Designing a minibinder against a bacterial RNase P protein

The chemical problem at this site is its mixed character: an exposed strand edge and a partly hydrophobic sheet face lie among flexible, positively charged side chains. A binder has to cover that surface while compensating the polar groups it takes out of water. The target is the ribonuclease P protein component from a Chloroflexota bacterium.

Target sequence: MMVAVMQRHLRLHRQEDFHRLRATGRVWRHPFFILSVTSNNLPHNRYGFVTSKQLGSAVTRNRIRRRLREVMSRAHPFLLSGYDLALIARVPVAGQSYQAITVAVHGLLKQAGLWETER

Starting minibinder, 74 residues: EEEETYEVEVTFLSPEDAYRFAAIVARLSGSFRVRVRIEGNTVILSVPSSVSEEDFYAFIFRAFARLGEDDDDQ

Predicted complex (target, then binder):
């Protein structure tokens, strides 16, 4: 008999029953991105980056994704753990500099209260 | 594929998270007729053009919420 309880104990607590039964997501908007934050029961965050062909060419979309990965990788150690974050790129972000993207994402993370020092 | 669609890409930091997300989307997509494939760390969704942007955002946020609820895949 596998022990699904053991796997949950290693990654999650048994008292995570609120997940399927309750919606915990919140949404914040910026001209460049929409941020969605949902609780998970893991000791770490997970990040998803949503892009569409309306943003431009494949090269443009790849650049946006790479920059988002870099921004979030650098922010990750300073964020509260236990959340799934989705960043949806909006059309105006196409062509923006790395710095402009960083400022926008950091601002959204602050609005969402995710910076570890933001109590 | 005779129905007009638009493609949305959802990229994760790991292929494992992309795989989990794709499975969730496949389970949720019946009413939206969203087609799903995976390329590395990226889940590619073919969404019927008849699905409004707002309905798609709600669907995607729901899929992300389900990702956090998946507790016995390992």
């Amino acid at each position: 008999m596998m022990v699904a309880v053991m796997q949950r104990h290693l990654r999650l607590h048994r008292q995570e029953d609120f997940h399927r039964l309750r919606a915990t997501g919140r949404v914040w908007r910026h001209p460049f991105f929409i941020l969605s934050v949902t609780s998970n029961n893991l000791p770490h965050n997970r990040y998803g980056f949503v892009t569409s062909k309306q943003l431009g060419s494949a090269v443009t979309r790849n650049r946006i994704r790479r920059r988002l990965r870099e921004v979030m990788s650098r922010a990750h150690p300073f964020l509260l753990s236990g959340y799934d974050l989705a960043l949806i790129a909006r059309v105006p972000v196409a062509g923006q500099s790395y710095q402009a993207i960083t400022v926008a994402v950091h601002g959204l993370l602050k609005q969402a209260g995710l910076w570890e020092t933001e109590r | 594929e005779e129905e007009e669609t638009y493609e949305v890409e959802v990229t994760f930091l790991s292929p494992e998270d992309a795989y989990r997300f794709a499975a969730i989307v496949a389970r949720l997509s019946g009413s939206f007729r969203v087609r799903v494939r995976i390329e590395g760390n990226t889940v590619i969704l073919s969404v019927p053009s008849s699905v409004s942007e707002e309905d798609f955002y709600a669907f995607i946020f729901r899929a992300f919420a389900r990702l956090g609820e998946d507790d016995d895949d390992q």

The structures and binding effects described here may be plausible, but all are computed, not measured.

In the starting model, the binder's first strand pairs with the target strand bearing Phe49 and Thr51. The binder's second helix lays Tyr57, Phe61 and Phe64 across the target's sheet. Each mutant is built on the best design so far, the incumbent, and compared with it. Edits always refer to the binder.

1. E7I replaces a first-strand glutamate that only brushes target Ser52 and Lys53. Carrying it, the binder is predicted to bind about as well as the incumbent, which stays. Ile7 rests against target Lys53, but the pose shifts and binder Tyr57 loses contact with target Ile34. The gain and the loss may cancel.

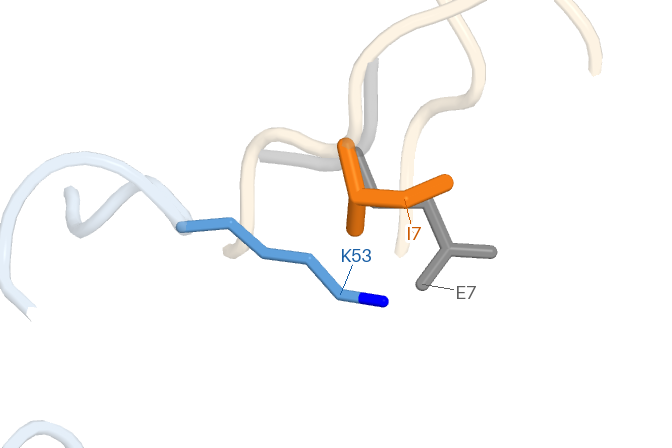
E7I beside target Lys53, with the old binder laid onto the new pose, the old side chain in gray, the new one in orange and the target in blue. Only one of the repeated predictions is pictured each time, with dashes for its possible hydrogen bonds; only those that persist from model to model count as bonds in the text.

2. E7F+E53D+E69H changes the same glutamate and two in the second helix: Glu53, which grazes target Gln54, and Glu69, which has no steady partner. With these edits, the modelled complex seems more loosely bound. Phe7 lies against target Lys53 and forms a backbone hydrogen bond with it, while Asp53 and His69 make no lasting contact. These contacts do not explain the decline.

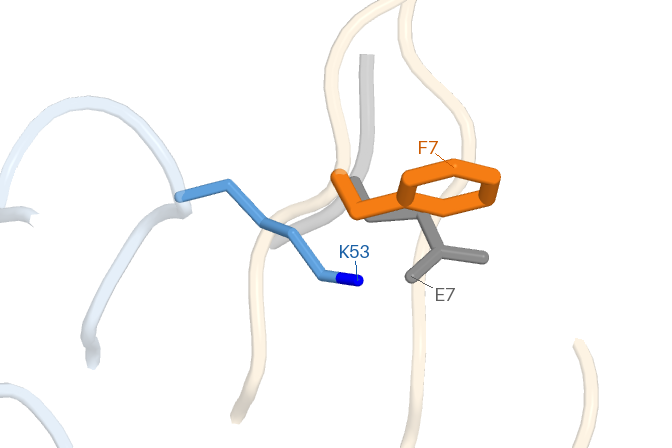
E7F beside target Lys53.

3. E9Q+E69D alters the unengaged Glu69 and first-strand Glu9, which hydrogen-bonds to target Thr51 and forms salt bridges with target Arg61 and Arg65. With this pair in place, predicted affinity falls sharply. In a shifted pose, Gln9 keeps the backbone pairing with Thr51 and hydrogen-bonds to Arg65, but the salt bridges and the side-chain bond to Thr51 are gone. Since Asp69 remains unengaged, the lost charge at position 9 is the likelier cause.

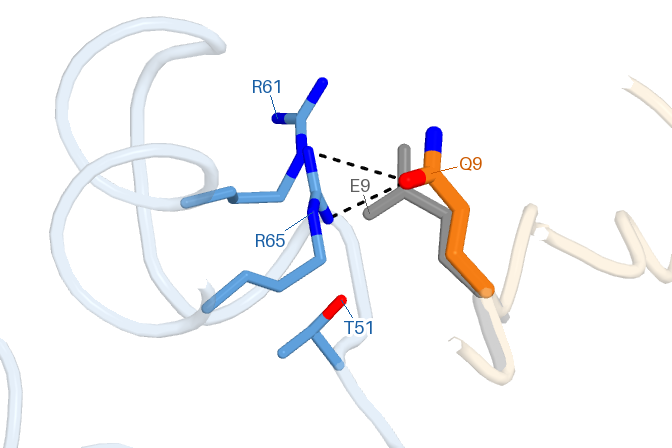
E9Q with target Thr51, Arg61 and Arg65.

4. E7A+F12E+R20N changes Glu7, the loop residue Phe12 that covers target Gly48, and first-helix Arg20, which sits near the like charge of target Arg46. For this mutant, computed affinity decreases relative to the incumbent. Ala7 pairs with target Lys53, Glu12 meets target Phe49 and bridges to Arg69, and Asn20 has no steady partner. As the pose shifts, binder Glu9 loses a hydrogen bond to target Thr51, binder Leu13 leaves target Tyr47, and binder Arg37 approaches target Lys53. These costs may outweigh the new contacts.

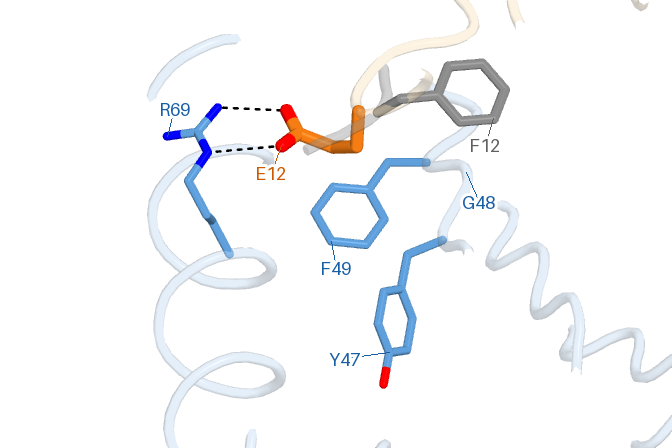
F12E with target Tyr47, Gly48, Phe49 and Arg69.

5. V8N+F12I+D70T replaces first-strand Val8, which skims target Val50 through Ser52, along with Phe12 over target Gly48 and the unengaged second-helix Asp70. This mutant's predicted affinity appears far lower than the incumbent's. The pose moves and Asn8 meets target Ser52, while Ile12 and Thr70 make no steady contact. Both mutants lacking Phe12 suggest that its ring helps seat the loop, though neither isolates it.

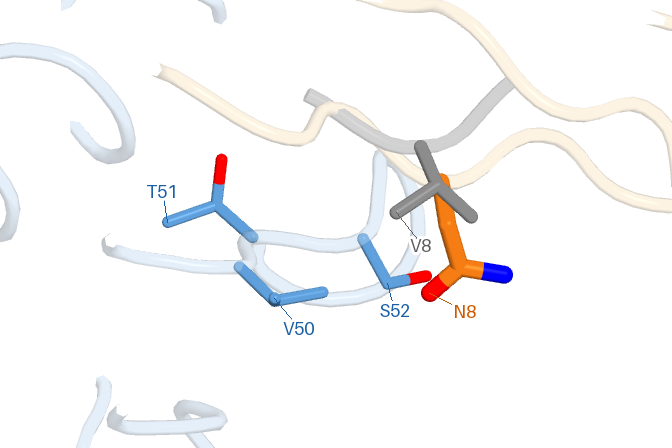
V8N with target Val50, Thr51 and Ser52.

6. E7Y changes only the glutamate that brushes target Ser52 and Lys53. Carrying it, the binder is expected to bind worse than the incumbent. The pose shifts, and Tyr7 gains the same packing and backbone bond with target Lys53 that Phe7 and Ala7 make. Those contacts may not repay the loss of an acid near a lysine, although isoleucine shows that the charge is not indispensable.

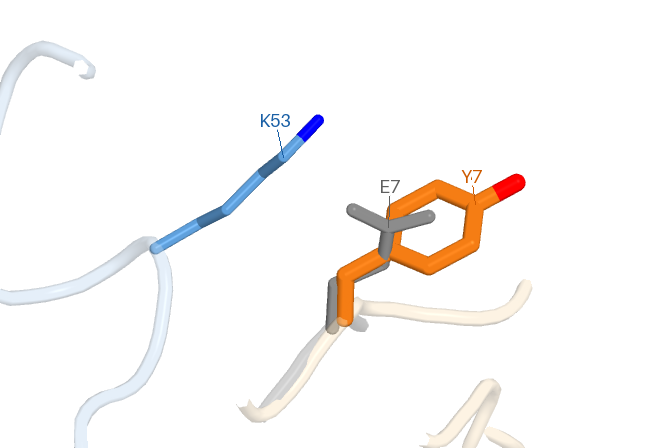
E7Y beside target Lys53, with the old binder laid onto the new pose.

7. L67F enlarges a second-helix leucine that leans on target Arg46 and hydrogen-bonds to it through the backbone. With this edit, the modelled complex seems more tightly bound, and the mutant becomes the incumbent. Phe67 keeps those interactions and also reaches target Asp84. The broader ring probably covers this patch better, even though the shifted pose costs binder Asp17 its packing against target Arg46 and binder Phe64 its contact with target Gly48.

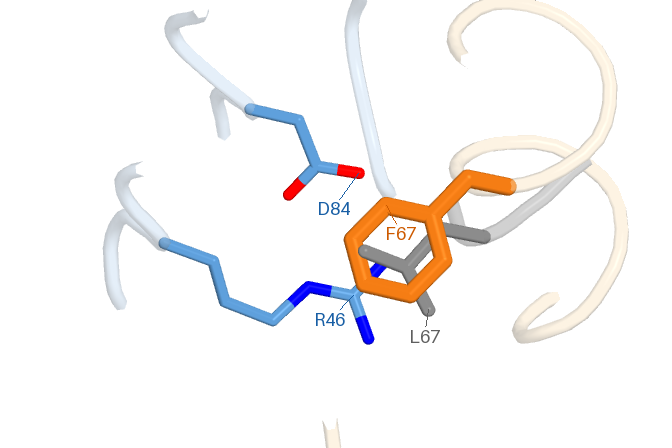
L67F with target Arg46 and Asp84.

8. T11E+E53L+A58E changes first-strand Thr11, which pairs with the backbone of target Phe49 and touches Arg65, plus two second-helix residues currently without steady contacts. With these substitutions, affinity is expected to increase, and all three are carried forward. Glu11 keeps the pairing and forms salt bridges with target Arg65 and Arg69. Leu53 grazes target Ser52 and Gln54, Glu58 stays unengaged, and binder Phe64 leaves target Val50 as the pose shifts. Charge pairing at position 11 is the most plausible gain, but it is not tested alone.

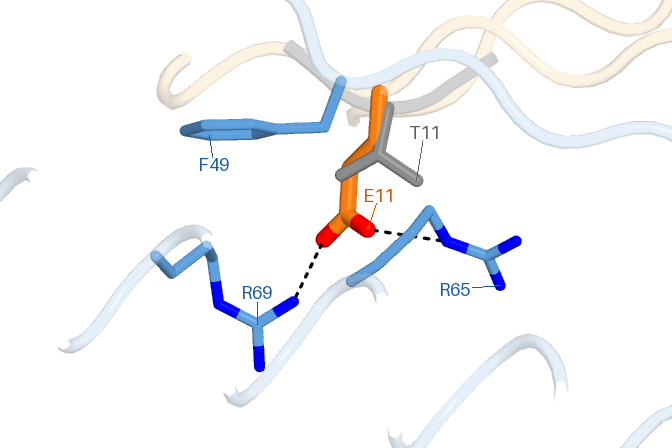
T11E with target Phe49, Arg65 and Arg69.

9. V10I+E11Q+L13Y alters that new glutamate, its strand neighbour Val10 on target Val50, and loop residue Leu13 against target Tyr47 and Arg69. Computed affinity for this mutant roughly matches the incumbent's, so the edits are dropped. In a shifted pose, Ile10 still meets Val50 and Gln11 loses the salt bridges. Tyr13 adds contact with target Phe49 and a hydrogen bond to the Arg69 backbone, which may compensate for the missing charge.

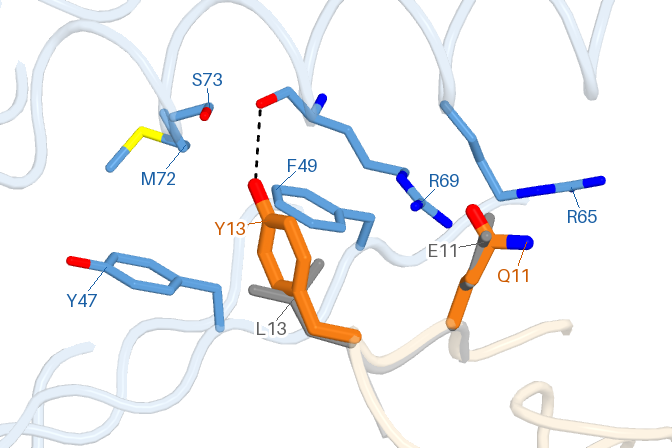
E11Q and L13Y with target Tyr47, Phe49, Arg65 and Arg69.

10. E11V+F64T removes the glutamate bridging target Arg65 and Arg69 and the second-helix ring now lying over target Gly48 and Ala86. Predicted affinity appears far lower than the incumbent's. The mutant cannot be placed reliably on the target, so there are no new contacts to interpret. Losing charge pairing and hydrophobic cover together may simply be too costly.

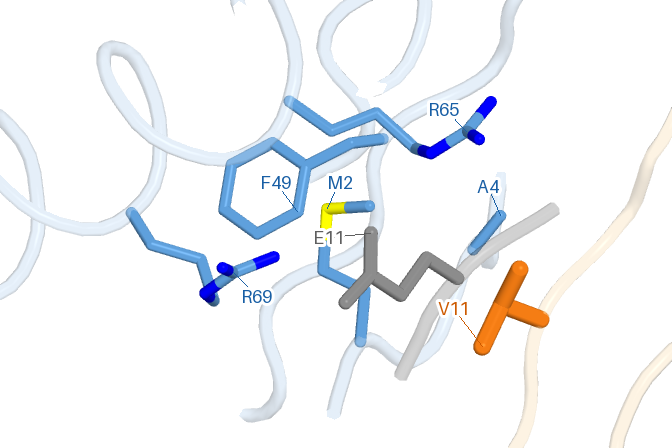
E11V with nearby target residues, including Phe49, Arg65 and Arg69.

11. Y57F takes the hydroxyl off a second-helix tyrosine resting on target Ile34 and Ile88. Carrying this edit, the binder is predicted to bind much like the incumbent, which is retained. Phe57 touches the same isoleucines despite a shift in pose, suggesting that the ring does the useful work.

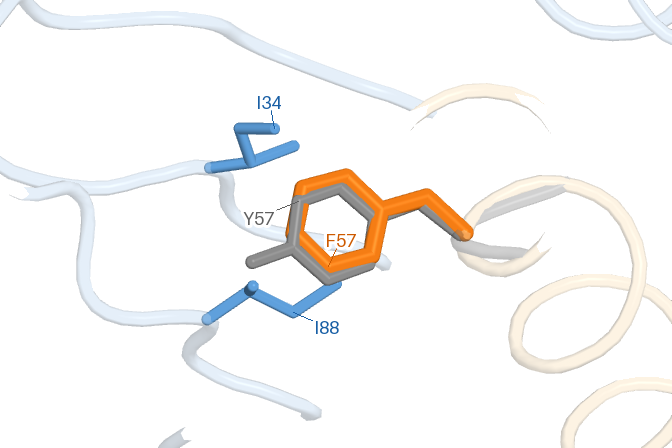
Y57F with target Ile34 and Ile88, the old binder laid onto the new pose.

12. A65R+D71A changes two second-helix residues: Ala65, in marginal contact with target Thr38, and Asp71, which has no steady partner. With both edits, the modelled complex seems more tightly bound, making this the new incumbent. The pose shifts and Ala71 settles against target Leu42, while Arg65 still only grazes Thr38. A small nonpolar group plausibly suits that leucine better than a carboxylate does, but the two edits cannot be separated.

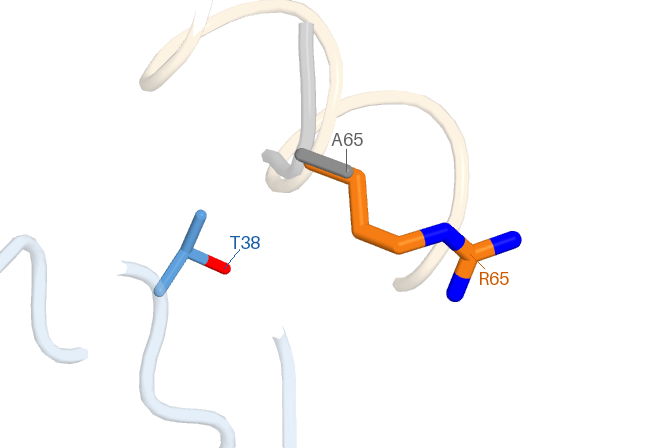
A65R beside target Thr38.

13. V51I lengthens a binder loop residue that has no lasting target contact. After this edit, predicted affinity stays about where it is, and the valine is kept. The pose shifts, but Ile51 finds no steady partner either, so the added carbon probably has little to contribute.

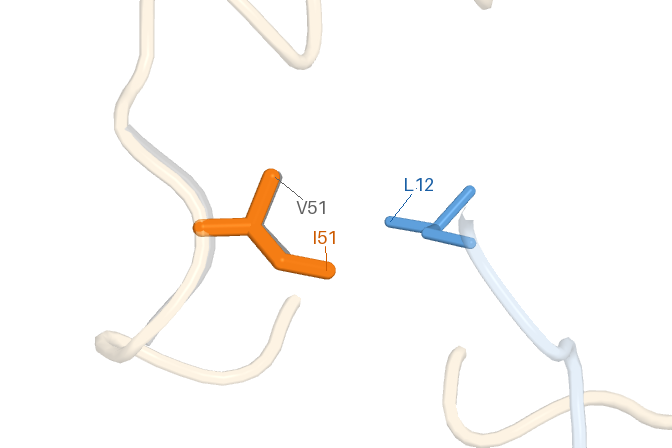
V51I with target Leu12, the old binder laid onto the new pose.

14. V10D+I60R+F67Q replaces Val10 on target Val50, second-helix Ile60 at the fringe of target Ile88, and Phe67 against target Arg46 and Asp84. For this mutant, computed affinity drops far below the incumbent's. It adopts a different pose, in which Asp10 stays on Val50 and hydrogen-bonds to the backbone of target Phe49, Arg60 is unengaged, and Gln67 only skims Arg46. Making three hydrophobic positions polar probably damages interface packing, and perhaps the binder's own core.

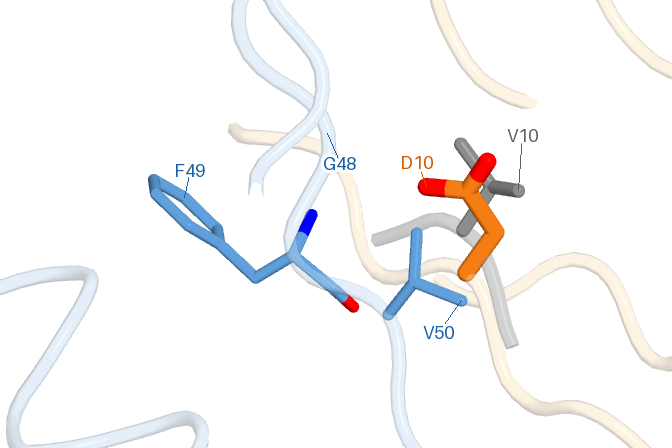
V10D with target Gly48, Phe49 and Val50, the old binder laid onto the new pose.

15. V8N+V10Y+E11D rewrites the pairing strand, where Val8 skims target Val50 through Ser52, Val10 sits on Val50, and Glu11 bridges target Arg65 and Arg69. Its affinity, as modelled, seems far lower than the incumbent's. No trustworthy pose emerges, so contacts cannot explain the result. Asparagine and aspartate are generally poor strand formers, and tyrosine may be too bulky here.

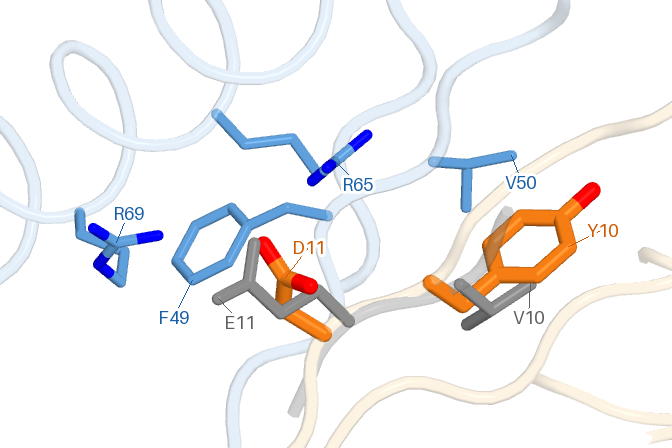
E11D and V10Y with target Phe49, Val50, Arg65 and Arg69, the mutant laid onto the earlier design's pose.

16. L13M swaps the loop leucine against target Tyr47 and Arg69 for a more flexible side chain. Carrying it, the binder is expected to bind like the incumbent, and the edit is not kept. Met13 also reaches target Phe49, and binder Glu9 and Asp17 gain packing against target Arg65 and Arg46, respectively. However, binder Glu54 loses its salt bridge with target Arg29, which may offset those additions.

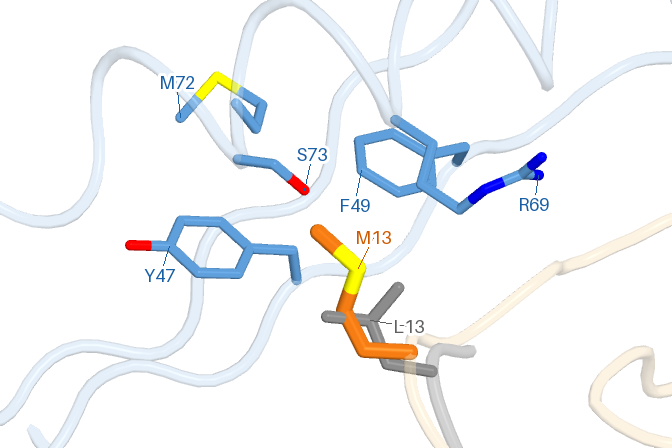
L13M with target Tyr47, Phe49, Arg69, Met72 and Ser73.

17. E11I+D17E+F61Y changes the arginine-bridging Glu11, first-helix Asp17, now salt-bridged to target Arg46, and second-helix Phe61, which covers target Val27, Ile34, Ser36 and Ile88. With these edits, the modelled complex seems far more loosely bound. Ile11 keeps its backbone pairing and Glu17 touches Arg46, but neither forms a salt bridge. Tyr61 leaves Ser36 and hydrogen-bonds to target Arg29, which loses its bridge to binder Glu54. The widespread loss of ion pairs is a likely cause, though no single edit can be blamed.

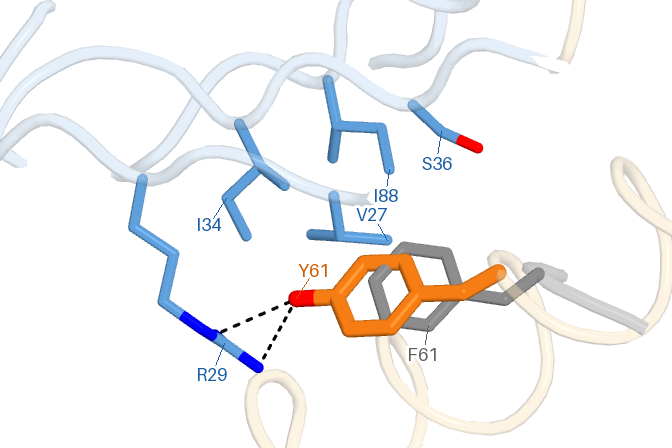
F61Y with target Val27, Arg29, Ile34, Ser36 and Ile88.

The best design overall is mutant 12, which carries T11E+E53L+A58E+A65R+L67F+D71A relative to the start. It is predicted to bind far better than the starting design, and its interface is modelled with confidence.

Final sequence: EEEETYEVEVEFLSPEDAYRFAAIVARLSGSFRVRVRIEGNTVILSVPSSVSLEDFYEFIFRAFRRFGEDADDQ

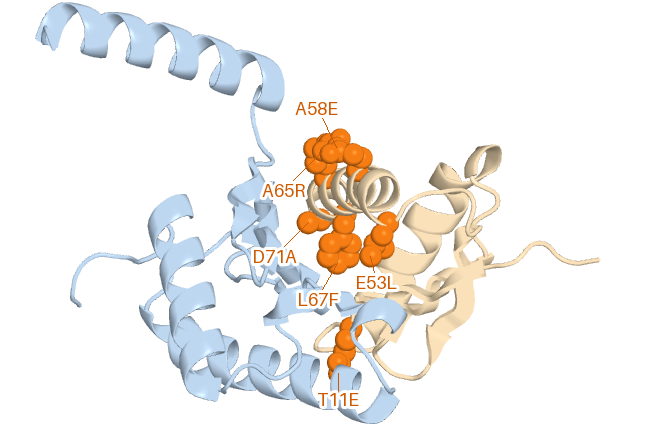
The final complex, with the target in pale blue, the binder in pale orange and side chains that differ from the start as orange spheres.

The predictions favor a binder strand whose positions 7, 9 and 11 pair with the backbone of target Lys53, Thr51 and Phe49, while offering glutamates to target Lys53, Arg61, Arg65 and Arg69. The case for charge is strongest at Glu9, since isoleucine is tolerated at 7, as is glutamine at 11 alongside other edits. Nearby, the models favor valine or isoleucine at binder position 10, phenylalanine at 12, and a sizeable, largely hydrophobic residue at 13.

Across the target's sheet, they favor aromatic rings on the binder's second helix: tyrosine or phenylalanine at 57, and phenylalanine at 61, 64 and 67, with only the gain at 67 shown by a single edit. Binder Ala71 against target Leu42, and binder Asp17 and Glu54 opposite target Arg46 and Arg29, complete the rim. The changes to avoid, inferred mostly from combined edits, are aromatics at 7, poor strand formers in the pairing strand, polar replacements for the packing residues, and new contacts that come at the cost of established salt bridges.